# Nanobody design against a bacterial VRR-NUC domain-containing protein

Target sequence: MKPQGKKQKGSKAERQFAQLLVDTGLDQYAKRMPLSGAVKGLDTDIMTKLPLAIEVKAQETWKPLEYYKQADMANPNRGRLTTIVAMTKNREPFYIFLTADDFLTILDYAVQGGWPDG

Starting nanobody, numbered sequentially along the chain: QVQLVESGGGLVQAGGSLRLSCAASERSDDIMIMGWFRQAPGKEREFVAAILWSSGRTDYADSVKGRFTISRDNNKNTISLQMNSLKPEDTAVYYCAALLLDDDPGGDFKFEHWGQGTQVTVSS

Backbone model:
Amino acid sequence: MKPQGKKQKGSKAERQFAQLLVDTGLDQYAKRMPLSGAVKGLDTDIMTKLPLAIEVKAQETWKPLEYYKQADMANPNRGRLTTIVAMTKNREPFYIFLTADDFLTILDYAVQGGWPDG
Amino acid sequence: QVQLVESGGGLVQAGGSLRLSCAASERSDDIMIMGWFRQAPGKEREFVAAILWSSGRTDYADSVKGRFTISRDNNKNTISLQMNSLKPEDTAVYYCAALLLDDDPGGDFKFEHWGQGTQVTVSS
């Protein structure tokens, strides 16, 4: 199957990011949305309770703006879900690409919640 | 464990309507998603519709878009499938399916729990 290598690399990264949400406790029920799954239209790459539309990219050359635009066009509910791109490559941690406005909105909530002093 | 019980199947003329219901057991289990699949004689089981519990977002197979509507009961662990403009090709056993929040954390999404099925027959 011609795209199988791409599928496996992408699916591994998707599982890794879902597991990261589980391990950090942000969404202990997060799951990868497989391409072969019946219900691909319900969510992006990650099925999550968090108000995020998550696109996962595991590529050696990063094109963050291009990825973001594609993810934002695919976001099923821009009024309620914040588009993010979770990017990784060989042995790197995940990096998150999102707009500054959305980042500052999230940061404001964190500050109201007591960050950094808790 | 969660038990899924379908109801509402039956015989209906082409062009008619039918409403299926599926109740999940009332235990403390938290639902992530519920949906409907169907299997016609001699065919593989196929996806029909699903609804995400937290947001109410829905998805439909192309063959039923515009004709079928999945909904959830806000006060119960129950989903319904309103089937309008029925065709003989919709004849199948319809299965309710569910995935719970604590099923396989971090794993691949797939439906883990299934009902016994209810027959829908659409006569020409």

All structures and binding effects here were computed rather than measured, and the predictions may be mistaken.

## A50P + F111E

Combining A50P in CDR2 with F111E in CDR3 gave a predicted loss. Neither this design nor the starting nanobody docked convincingly, so there were no contacts to compare. Proline restricts the backbone and glutamate replaces an aromatic ring with a charge, but their effects could not be separated. The start remained the reference.

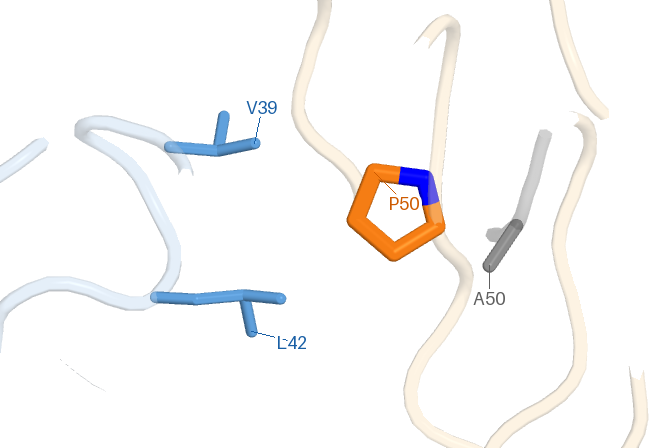
A50P near target Val39 and Leu42, with the old side chain in gray, the new one in orange and target residues in blue. In every panel, a dashed line is a polar contact in that particular model; some don't hold up in repeat predictions, and the text doesn't count them.

## G106N

G106N, in CDR3, underperformed in silico. Asparagine adds a polar side chain and gives up some of glycine's backbone freedom. With no reliable placement before or after, the cause stayed unclear.

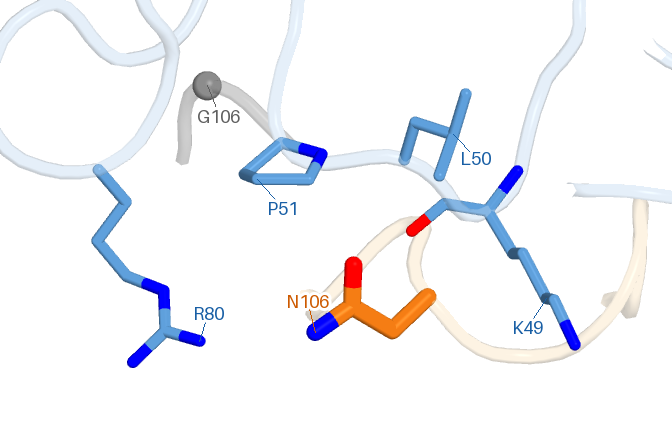
G106N with target Lys49, Leu50, Pro51 and Arg80, the old binder superimposed on the new pose.

## D103Y + F109Y

The CDR3 pair D103Y + F109Y was computed to be unfavorable. One mutation traded a negative charge for a large ring, and the other added a hydroxyl to an existing ring. The binding mode was still unresolved, and neither tyrosine could be singled out.

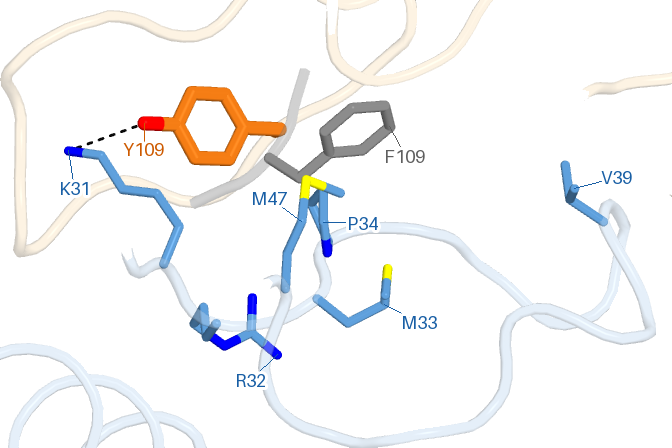
F109Y beside target Lys31, Arg32, Met33, Pro34, Val39 and Met47.

## L100D

L100D produced a poorer predicted binder. The target is rich in lysine and arginine, yet exchanging this hydrophobic CDR3 residue for an acid did not settle the nanobody on it. There were no dependable contacts to explain the result.

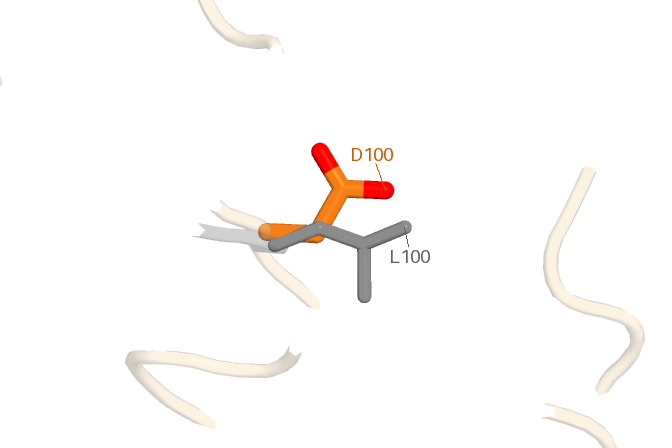
L100D, with the old binder superimposed on the new pose and no target residue near enough to show.

## R57A + G106L

R57A in CDR2, together with G106L in CDR3, was predicted to weaken binding. The docking again remained uncertain. Both replacements of Gly106 had now fared poorly, although here the shortening of Arg57 could also have contributed. The reference was still the starting sequence.

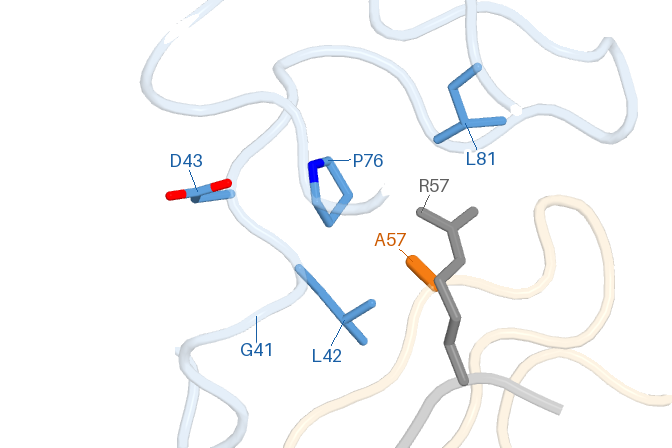
R57A near target Gly41, Leu42, Asp43, Pro76 and Leu81.

## R57V

R57V on its own outperformed the start in silico. The nanobody now adopted a credible pose, with its Val57 resting against target Asn77.

A compact, branched side chain plausibly suited this spot better than a long, positive one, particularly with target Arg80 nearby. Alanine had also removed the charge, but it offered less packing surface and came with G106L, so charge and shape could not be disentangled. Val57 was carried forward in the new reference.

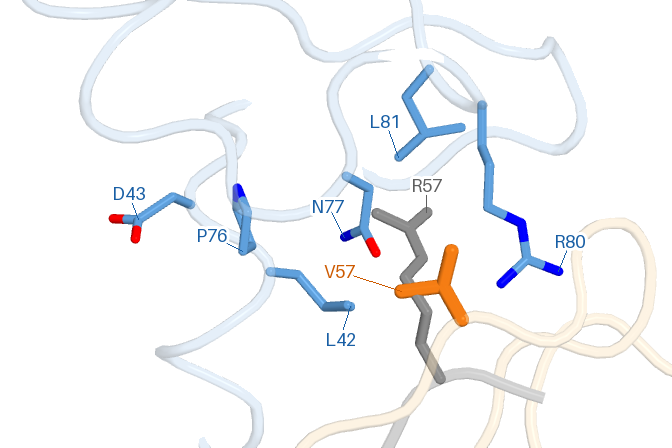
R57V among target Leu42, Asp43, Pro76, Asn77, Arg80 and Leu81.

## K110E

Adding K110E in CDR3 brought a predicted gain. Neither the lysine nor the glutamate made a persistent contact with the target. Elsewhere, the backbone of nanobody Gly56 gained a hydrogen bond to target Arg80, while the backbone of nanobody Asp103 lost one to target Lys31.

That exchange did not obviously account for the improvement. Reversing the charge may have made the loop more compatible with a basic target surface at a distance. The reference now carried R57V + K110E.

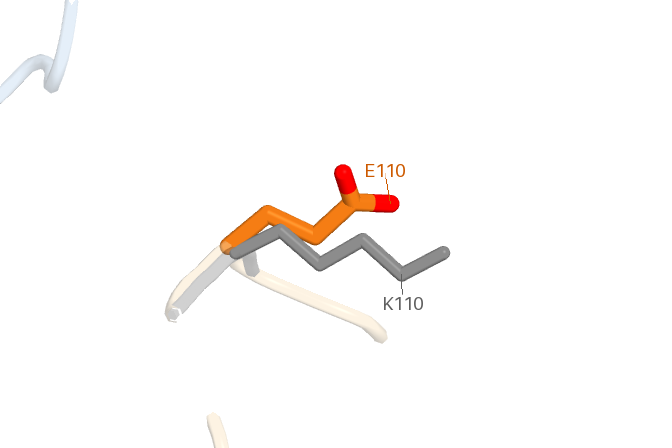
K110E, with no target residue close enough to be drawn.

## D108N

D108N caused a large predicted loss. In the reference, Asp108 of CDR3 formed salt bridges with target Arg15 and Arg32 and also packed against Arg32. With asparagine, the model could no longer place the nanobody with confidence.

The comparison was informative because asparagine has nearly the size and shape of aspartate but is neutral. The negative charge between the arginines was therefore probably what mattered, and Asp108 was retained.

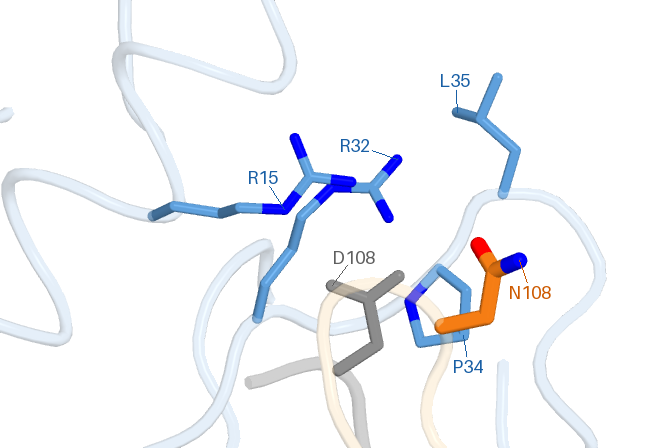
D108N with target Arg15, Arg32, Pro34 and Leu35, the variant superimposed on the reference pose.

## G106P

With G106P, the design became a far poorer predicted binder. Nanobody Gly106 had made a main-chain hydrogen bond with the backbone of target Ala30, and its backbone also bonded to target Lys31. The proline variant had no well-defined pose.

Proline lacks an amide hydrogen and restricts backbone geometry, either of which could have upset this pairing. Since designs with asparagine or leucine here had also underperformed, albeit before any pose was established, the simplest inference was that the loop needed glycine's small size or flexibility.

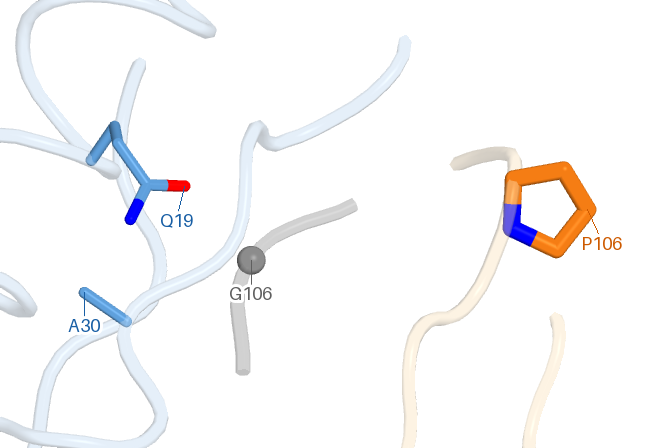
G106P near target Gln19 and Ala30, the variant overlaid on the reference pose.

## D59I + F109L

D59I + F109L was computed to be strongly unfavorable. In CDR2, Asp59 had lain against target Val39, Gly41 and Leu42 and hydrogen-bonded to the Gly41 backbone. In CDR3, Phe109 had packed against target Met33, Val39 and Met47 while pairing main chain to main chain with Arg32. No trustworthy pose survived the mutations.

Isoleucine cannot make a side-chain hydrogen bond, and leucine offers less surface than a phenyl ring. Either could have been costly, and neither was tested alone.

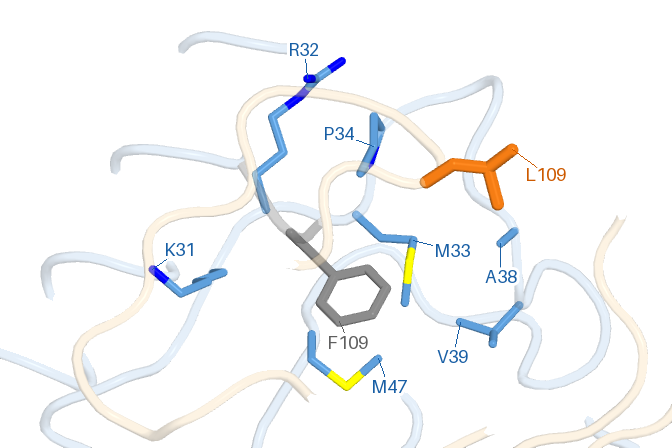
F109L with target Lys31, Arg32, Met33, Pro34, Ala38, Val39 and Met47, the variant placed on the reference pose.

## G107Y

G107Y was predicted to weaken binding sharply. Gly107 of CDR3 had hydrogen-bonded, backbone to backbone, with target Arg32, and the tyrosine variant lost the defined binding mode altogether. Such pairing brings the chains close together, so a bulky side chain may have crowded the site or disfavored the loop conformation that presented Asp108 next door.

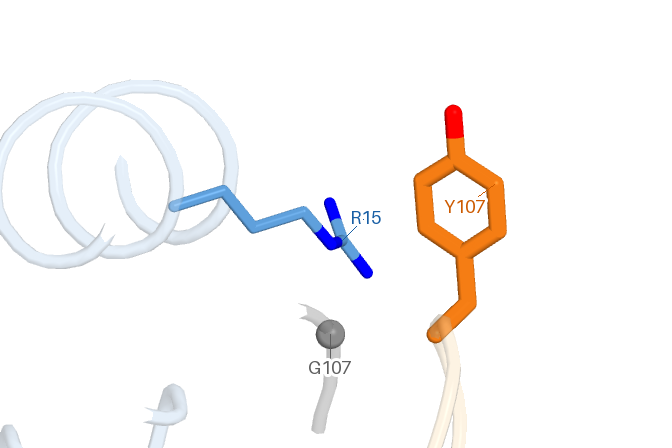
G107Y beside target Arg15, the variant superimposed on the reference pose.

## S55K

S55K underperformed the reference by a wide margin in silico. Ser55 of CDR2 had only grazed target Arg80 and Leu81, yet with lysine the docking became unreliable. The loss of such light contact hardly explained so large an effect. More likely, a long, positive side chain was unwelcome near target Lys49 and Arg80.

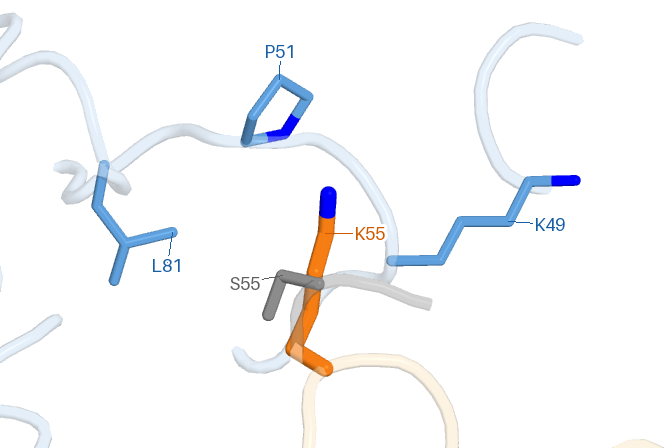
S55K near target Lys49, Pro51 and Leu81.

## S54D + G107R

A large predicted loss followed S54D + G107R. Nanobody Ser54 had hydrogen-bonded to the backbone of target Lys49, and Gly107 had paired with the backbone of target Arg32. The double mutant could not be placed reliably.

Aspartate cannot stand in for a hydroxyl as a hydrogen-bond donor. Arginine, like the earlier tyrosine, put bulk at position 107, and it added positive charge near the target's arginines. The G107Y result made that position a reasonable suspect, but the share due to S54D was unknown.

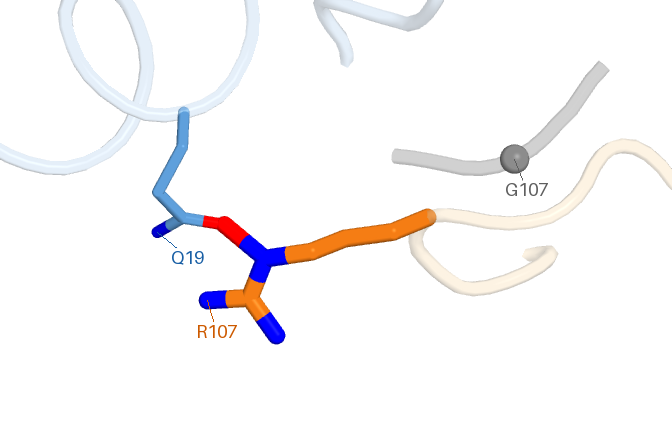
G107R in the vicinity of target Gln19.

## L99A + D104E

The CDR3 pair L99A + D104E gave a large predicted gain. Leu99 had packed against target Lys31, whereas Ala99 sat against target Tyr29. Glu104 kept the backbone hydrogen bond to Lys31 that Asp104 had made. Nanobody Phe109 also changed partners, gaining target Tyr29 and losing Met33.

The smaller residue at 99 may have let the loop settle around Tyr29, while the longer acid at 104 preserved the charge and could have altered the loop's preferred shape. Neither mutation could take the credit alone, and both joined the reference.

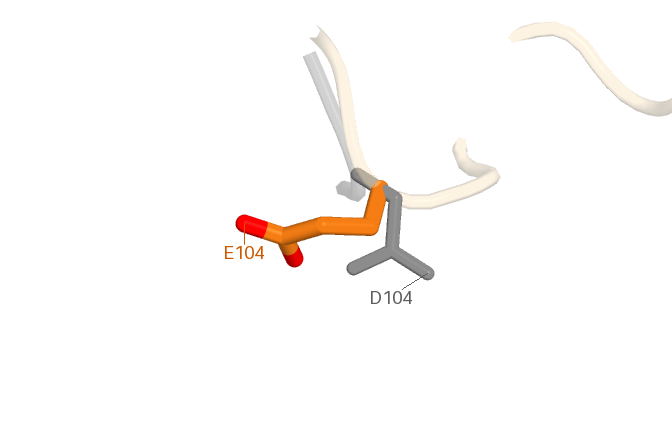
D104E, with no target residue within drawing distance.

## G56R

G56R left predicted binding essentially unchanged. In CDR2, the Gly56 backbone had hydrogen-bonded to target Arg80, whereas Arg56 only brushed that residue. Meanwhile, nanobody Phe111 picked up packing against target Val39. These changes may have offset each other, and the reference kept its glycine.

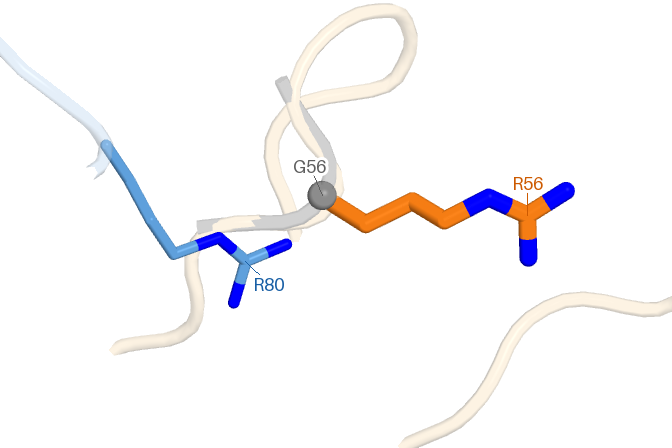
G56R next to target Arg80.

## The final design: R57V + L99A + D104E + K110E

The best design was the one obtained with L99A + D104E, which also carried R57V and K110E. It was a far better predicted binder than the start and had a confidently modelled interface.

Final sequence: QVQLVESGGGLVQAGGSLRLSCAASERSDDIMIMGWFRQAPGKEREFVAAILWSSGVTDYADSVKGRFTISRDNNKNTISLQMNSLKPEDTAVYYCAAALLDDEPGGDFEFEHWGQGTQVTVSS

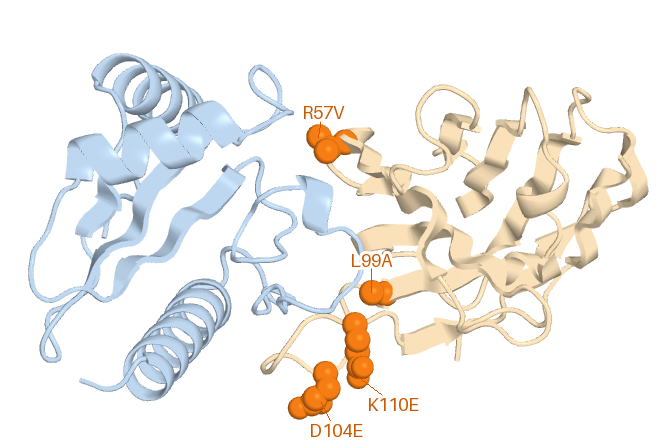
The final complex, with the target in pale blue, the nanobody in pale orange and side chains that differ from the start as orange spheres.

## What the predictions favor against this target

The predictions favor a CDR3 that lies closely along the target around Lys31 and Arg32. Nanobody Gly107 and Phe109 paired with the Arg32 backbone, and Asp108 formed salt bridges with target Arg15 and Arg32, giving the clearest case for a required negative charge. Nanobody Glu112 and the Glu104 backbone engaged target Lys31, and glutamate was preferred to lysine at 110 even without direct contact.

Hydrophobic side chains covered the neighboring surface. Nanobody Phe109 met target Tyr29, Val39 and Met47, with Met32, Ala99 and Leu101 also gathering on Tyr29. Framework Phe37 and Phe47 covered target Ala38, and nanobody Leu52 lay against target Leu42 and Met47. Apart from Phe109 and position 99, both changed only in combinations, these packing residues went untested.

In CDR2, the models favor compact residues: Val57 against target Asn77, Arg80 and Leu81, and serines at 54 and 55 bonding to the Lys49 backbone and to Arg80, respectively. Nanobody Asp59 added a hydrogen bond to the target's Gly41 backbone.

The changes to avoid, on these predictions, are replacing Gly106 or Gly107, neutralizing Asp108 and placing lysine at 55. Positive charge was not penalized everywhere, since arginine was tolerated at 56, but it brought no predicted benefit there.